Editing a minibinder against a peptidase C51 domain-containing protein

The target is a peptidase C51 domain-containing protein from Brevibacterium.

Target sequence: MESDMLKKDLTRSLTHGALAIAIGGGSLLAATGAAQAATPADNTSGTSTQAQAAGEGISRDEIIKRAEDRMAKAPYYSQGQDYFEDYRRDCSGFVSYAWNSGGPGEASFTFVQNGVAHNIGWEELQPGDAVTGPNHIVLVKAVNPDGSFELLEHGGGQSGKEAPNTRHATKDELISQGVGEPIRYNGVG

Starting binder sequence: QYDYILLGMIEYILRLFRRAIANAPSEDIRDRVRRIRRDFEEAVEAGLVDFDYVMKTYRELMRVINQ

Folding the sequences together gives this model.
């Protein structure tokens, strides 16, 4: 009843064509990530050493810089295909951009599924990590001495079109908002 | 029909159940997670899962494993 039933439902969904639905940054282009599941590790052959040195790691400082650069440009929120700098204009597009993980970006619920990020504990959160949930994701800029967080994120706000912004939140506030899963980009290095 | 995004969210929740059960700090918590999982799986089979159901299940799961 578990994965077999889900697989049947996914097959039906694929035969009905693409749906572009706004679920905290979900995208059918990114959600067809099975086509992006590079069965062969493209970087395992003759370029692997140079690719490891040049392309596989991103520093936490660079992640935060990328997020703040995008915030300074203040793109409006959208879950459509009106990408900004090749990434979606929503919550997971913002985090995908910050991680430089590849446009148009993941959905908030596909980062771990698609091998882009992995789960960590709440106490392991550092600047450049994220907290995700089924409908939203936030990037951690800082962990305060009292354990609360300074966050960078892109939600629609009251108008549905707001630019990326900062906010402060505790663990309990994030959990109550449905953002309960700390994750780390696999390319942090 | 479940749309493509909702199916992805369902798969995500099912993976969270597996991890939560494996890492449960006590049998009491593990059994509470198993109950949430059973109810969710039955709802999926019955075609009753929508966005609100996913979010409600997720918040319940998070409260159990983060208490």
């Amino acid at each position: 009843m578990e994965s077999d039933m889900l697989k049947k439902d996914l097959t039906r969904s694929l035969t009905h064509g693409a749906l572009a639905i706004a679920i905290g940054g979900g995208s059918l282009l990114a959600a067809t990530g099975a086509a992006q599941a590079a069965t062969p590790a493209d970087n395992t052959s003759g370029t692997s050493t140079q690719a490891q040195a040049a392309g596989e790691g991103i520093s936490r400082d660079e992640i935060i810089k990328r997020a703040e650069d995008r915030m300074a440009k203040a793109p409006y929120y959208s879950q459509g295909q009106d990408y900004f700098e090749d990434y979606r204009r929503d919550c997971s597009g913002f985090v995908s951009y910050a991680w430089n993980s590849g446009g148009p970006g993941e959905a908030s619920f596909t980062f771990v599924q698609n091998g882009v990020a992995h789960n960590i504990g709440w106490e392991e959160l550092q600047p450049g990590d994220a907290v995700t949930g089924p409908n939203h994701i936030v990037l951690v800029k800082a962990v305060n001495p009292d354990g609360s967080f300074e966050l960078l994120e892109h939600g629609g706000g009251q108008s549905g079109k707001e630019a990326p912004n900062t906010r402060h939140a505790t663990k309990d506030e994030l959990i109550s908002q449905g953002v309960g899963e700390p994750i780390r980009y696999n390319g942090v290095g | 029909q479940y749309d493509y995004i909702l199916l992805g969210m369902i798969e995500y929740i099912l993976r969270l159940f597996r991890r939560a059960i494996a890492n449960a700090p006590s049998e009491d918590i593990r059994d509470r997670v198993r109950r949430i999982r059973r109810d969710f799986e039955e709802a999926v089979e019955a075609g009753l899962v929508d966005f609100d159901y996913v979010m409600k299940t997720y918040r319940e799961l998070m409260r159990v494993i983060n208490q």

Every structure and effect on binding here is a computed estimate, and none has been measured.

1. Should we expect R32→E and M62→Y together to boost binding? No, expect a steep decline, so the starting binder remains our template, the design on which each step builds. Position 32, in the binder's second helix, has no lasting contact with the target with either charge. In the third helix, Y62 lies against target G180 just as M62 does, though the binder sits differently. The stiffer ring may fit poorly there, or the charge reversal may unsettle the binder, but the contacts cannot tell us which.

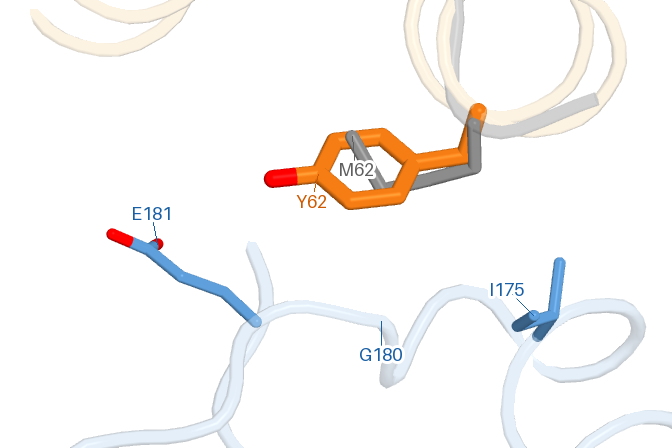
M62→Y near target I175, G180 and E181, with the old side chain in gray, the new one in orange and target residues in blue. The close-ups each come from a single predicted structure, whose polar contacts are dashed; the text counts only contacts that most of the models share.

2. Will E45→D let the binder engage the target more strongly? No, about as strongly, by prediction. E45, in the second helix, rests against target M5. Aspartate keeps the charge but is one carbon shorter, and only grazes target S3 and L6. The contact with M5 seems to be worth little, and we keep the template.

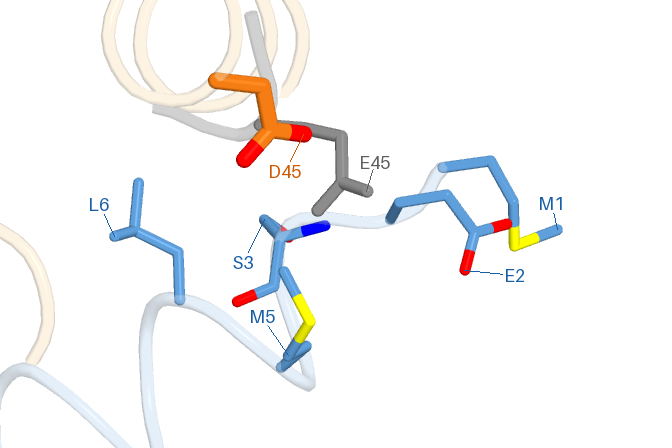
E45→D with target M1, E2, S3, M5 and L6.

3. Do E11→D and L14→K make this binder stickier? No, it is modelled as about equally sticky. In the first helix, E11 brushes target L10 and Q113, while L14 brushes target E2 and L6. Neither replacement maintains a contact. Such glancing touches probably offer little to lose, and neither edit is kept.

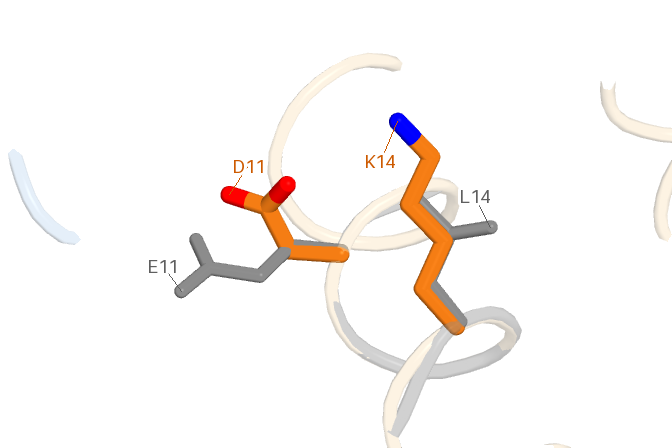
E11→D and L14→K, with the old binder laid onto the new pose and no target residue near enough to draw.

4. Is E45→A harmful or helpful? Neither, the prediction suggests. Alanine removes the charge and most of the side chain, giving up target M5 without finding another partner. Both shorter residues are tolerated, so position 45 appears to contribute little. The template is unchanged.

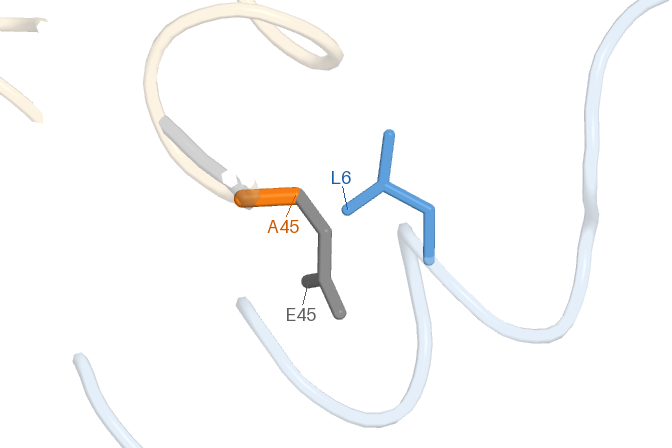
E45→A near target L6, with the old binder laid onto the new pose.

5. Should we expect L16→V to boost binding? Yes, a large boost is likely, and this becomes the template. L16, in the first helix, presses against target E181, whereas the shorter valine only skims it. The binder resettles, and its R59 comes to rest on target S176. Perhaps leucine crowds a charged group that prefers polar partners, and trimming it lets the helices seat better.

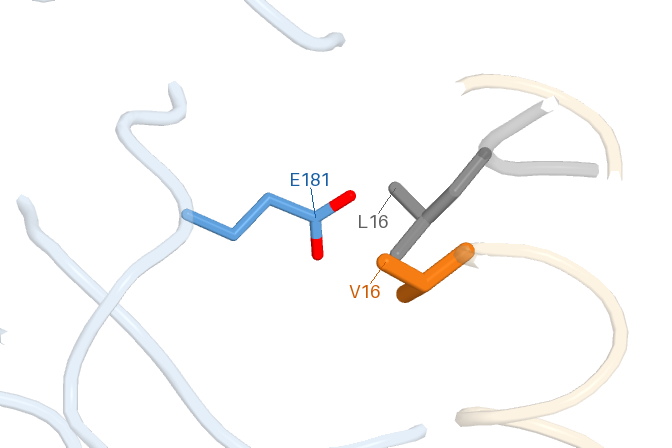
L16→V beside target E181.

6. Will Y12→K let the binder engage the target more strongly? No, far less strongly, according to the prediction. From the first helix, Y12 spreads across target F109, G133, P134 and E181, and hydrogen bonds to E181. Lysine still reaches F109 and forms a salt bridge with E181, but leaves G133 and P134. An ion pair seems a poor exchange for a broad ring lying on this surface, so Y12 stays.

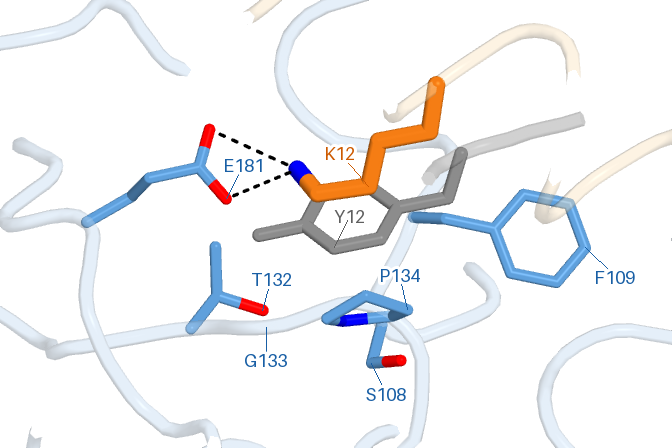
Y12→K among target S108, F109, T132, G133, P134 and E181.

7. Does I5→R make this binder stickier? No, it is predicted to be about equally sticky. I5, early in the first helix, only just reaches target F109. Arginine lies against that ring and hydrogen bonds to target N135, while binder Y58 gains a hydrogen bond to the backbone of target E181. The cost of ordering a flexible side chain and stripping away its water may offset these gains. The template stands.

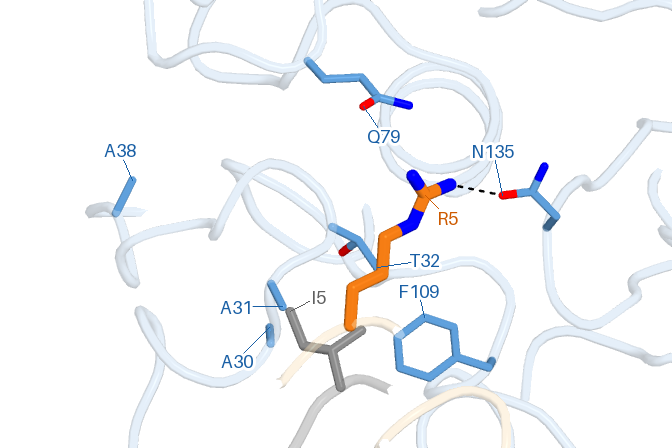
I5→R with target F109, N135 and surrounding residues.

8. Are Y12→V and R18→L together harmful or helpful? Very harmful, the prediction says, and both are dropped. Of tyrosine's partners, valine retains only target F109. Position 18, also in the first helix, holds no contact before or after. New hydrogen bonds from binder E11 to target Q113 and binder Y58 to target E181 do not rescue the design. The missing ring is the likelier cause, though R18→L may contribute.

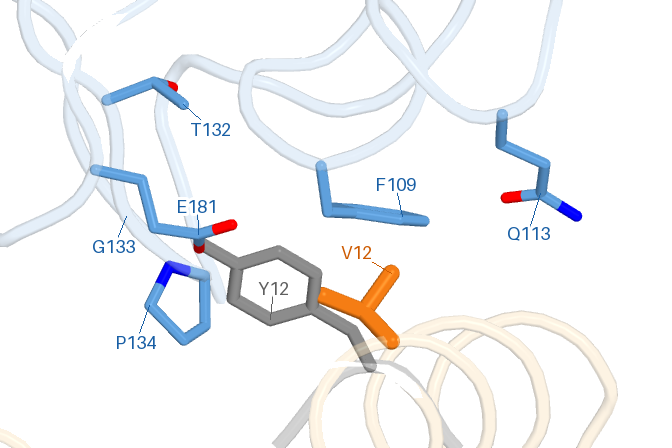
Y12→V among target F109, Q113, T132, G133, P134 and E181.

9. Should we expect Y12→M and N66→F to boost binding? No, expect a sharp decline, which leaves the template as it is. Methionine covers target F109, G133 and P134 but loses E181. At the end of the third helix, N66 hydrogen bonds to target W122 and lies against target K171 and I175. Phenylalanine touches W122 and K171, but cannot make that bond and loses I175. Either edit could account for the result.

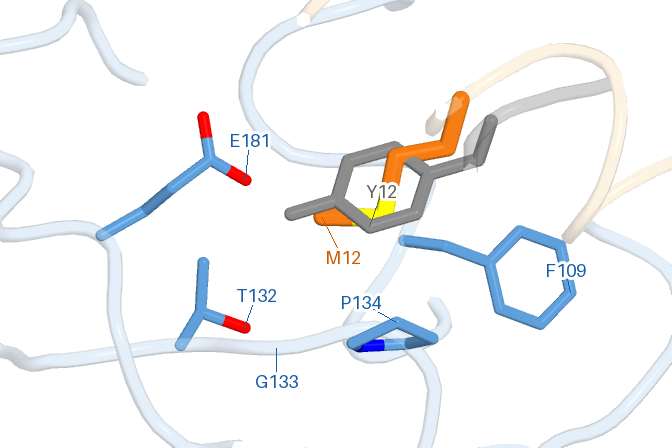
Y12→M among target F109, T132, G133, P134 and E181.

10. Will Y12→F and M55→V let the binder engage the target more strongly? No, about as strongly in the prediction, so neither is adopted. F12 lacks the hydroxyl that bonds to target E181, yet covers the same surface and adds a backbone hydrogen bond to target Q113. In the third helix, V55 keeps target P134 but loses N135. Nearby, binder V54 and Y58 give up some packing, while Y58 gains a hydrogen bond to E181. Allowing for these trades, the ring at position 12 appears to matter more than its hydroxyl.

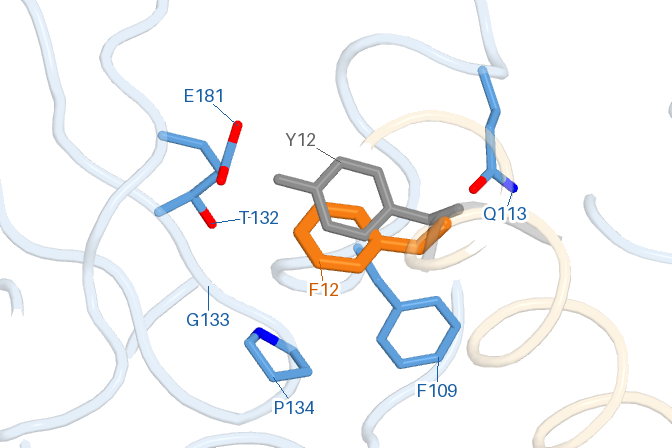
Y12→F among target F109, Q113, T132, G133, P134 and E181.

11. Do Y4→P and I5→R make this binder stickier? Yes, it is predicted to be stickier, and both join the template. Y4 lies against target L19, while proline just brushes target A20. R5 again meets target F109 and hydrogen bonds to N135. Since I5→R alone makes no clear difference in step 7, the gain seems to need P4, by itself or with R5. Proline often suits the first turn of a helix and may steady this one, but its slight contact does not explain the gain.

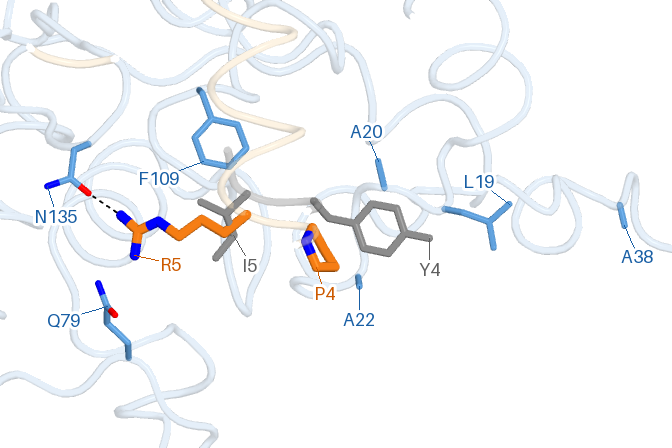
Y4→P and I5→R with target L19, A20, F109, N135 and their neighbors.

12. Is M55→K harmful or helpful? Very harmful, by prediction, and we keep methionine. M55 rests on target P134 and N135, whereas lysine holds only N135. Recall that valine retains P134 and is tolerated, alongside another edit, in step 10. This position probably needs a nonpolar side chain against the proline ring, where a charge is poorly accommodated.

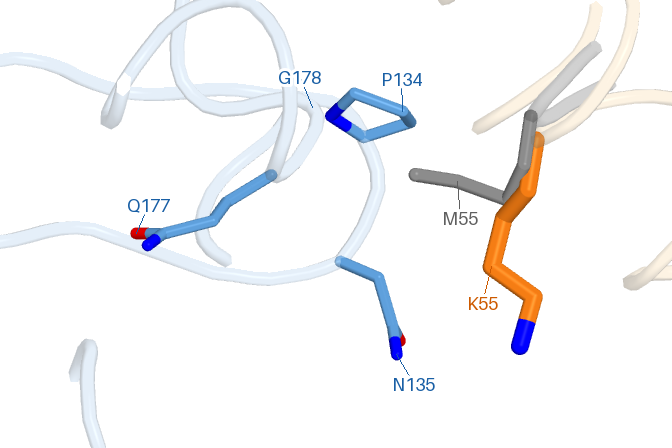
M55→K near target P134, N135, Q177 and G178.

13. Should we expect Y12→R and N66→W to boost binding? No, expect a severe decline, and the template stays. The prediction cannot place this binder reliably, so there are no new contacts to interpret. The edits remove both the ring that covers target F109, G133 and P134 and the amide that bonds to target W122. Either loss could be responsible.

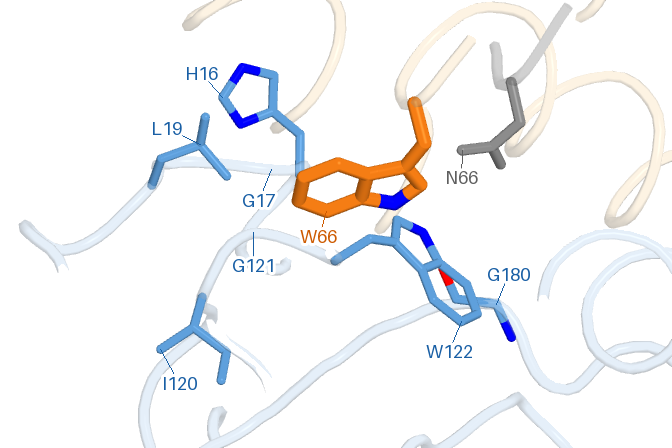
N66→W with target I120, G121, W122, G180 and other residues in view.

14. Will E41→Q and V44→I let the binder engage the target more strongly? No, the modelled strength is about the same. In the second helix, E41 grazes target L6, and glutamine loses that touch. V44 lies against L6, while isoleucine meets target L10 instead. Trading one leucine for another plausibly changes little, and we retain the template.

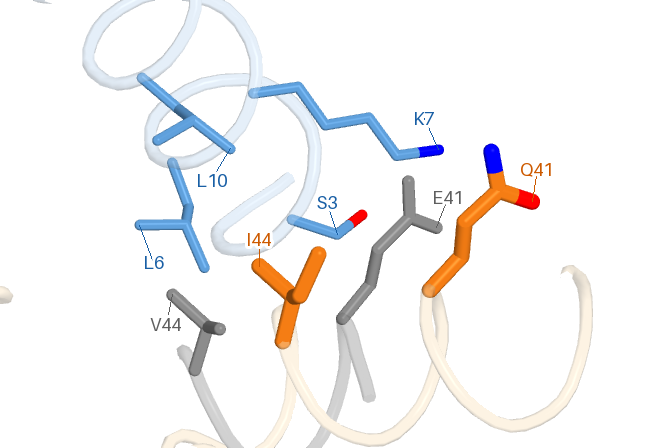
E41→Q and V44→I with target S3, L6, K7 and L10.

15. Do R5→Y and M9→F make this binder stickier? No, it is predicted to be less sticky, so both are set aside. Y5 lies against target A22, giving up arginine's contact with target F109 and its hydrogen bond to N135. F9, a turn along the first helix, touches target F109 and P134 as methionine does, but binder V54 loses P134. Binder Y58 gains a hydrogen bond and packing with target E181, evidently without compensating. Losing arginine, crowding by the new ring, or both may explain this.

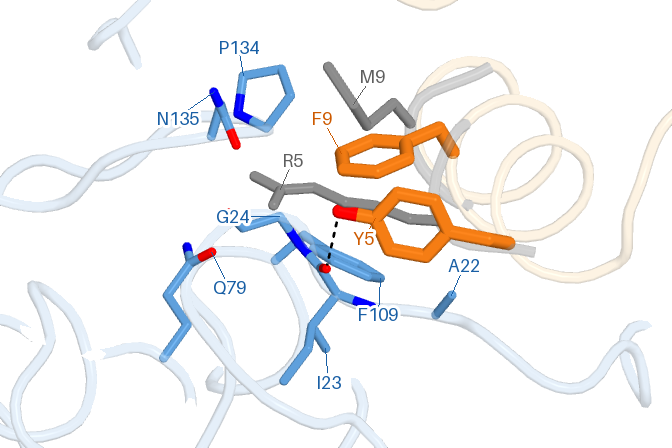
R5→Y and M9→F with target A22, F109, P134, N135 and nearby residues.

16. Are F51→Q and Y58→F together harmful or helpful? Helpful, the prediction indicates, and both enter the template. In the third helix, F51 rests on target N135, which glutamine only brushes. F58 keeps tyrosine's contacts with target G133, P134, G178 and G180 but cannot hydrogen bond to the G180 backbone. Binder N66 gains a hydrogen bond to target K171. Glutamine may suit a watery edge, and phenylalanine avoids burying a hydroxyl, but we cannot credit either separately.

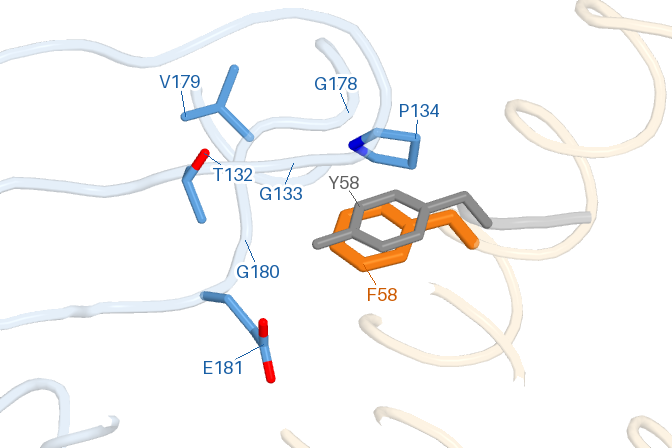
Y58→F among target T132, G133, P134, G178, V179, G180 and E181.

The best design carries Y4→P, I5→R, L16→V, F51→Q and Y58→F. It is predicted to bind far better than the starting binder, with a confidently modelled interface.

Final binder sequence: QYDPRLLGMIEYILRVFRRAIANAPSEDIRDRVRRIRRDFEEAVEAGLVDQDYVMKTFRELMRVINQ

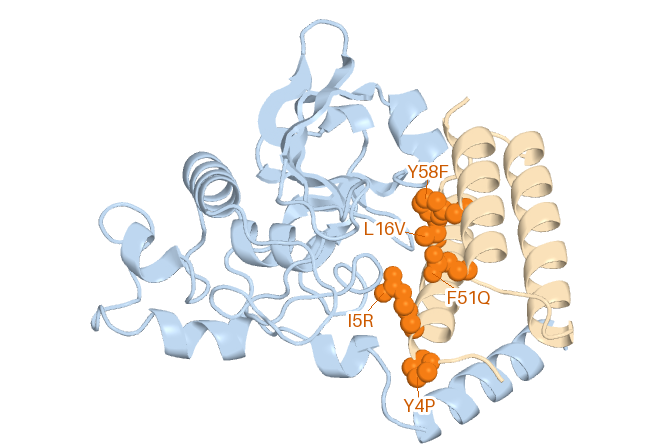
The final complex, with the target in pale blue, the binder in pale orange and side chains that differ from the start as orange spheres.

So what does this target want? The predictions favor aromatic and nonpolar cover for its loop residues F109, G133, P134, G178 and G180. That means a ring at binder position 12, tyrosine or apparently phenylalanine, and another at 58, where the hydroxyl is dispensable. Binder M9, V54 and a nonpolar residue at 55 surround target P134, while binder M62 lies on target I175 and G180.

Around this center, the favored design has polar partners: binder R5 for target N135, E11 for Q113, R19 for E181, and N66 for W122 and K171. Their individual worth is not established. The predictions also prefer valine to leucine at binder position 16, and favor proline at 4 in the company of R5. Binder positions 11, 14, 41, 44 and 45 tolerate the edits tried.

Above all, the predictions argue against lysine at binder position 55 and against losing the ring at 12, since every design without it fares far worse. Designs with aromatic replacements at 62, at 66, or at 5 and 9 together also fare worse, although each of those edits comes paired with another.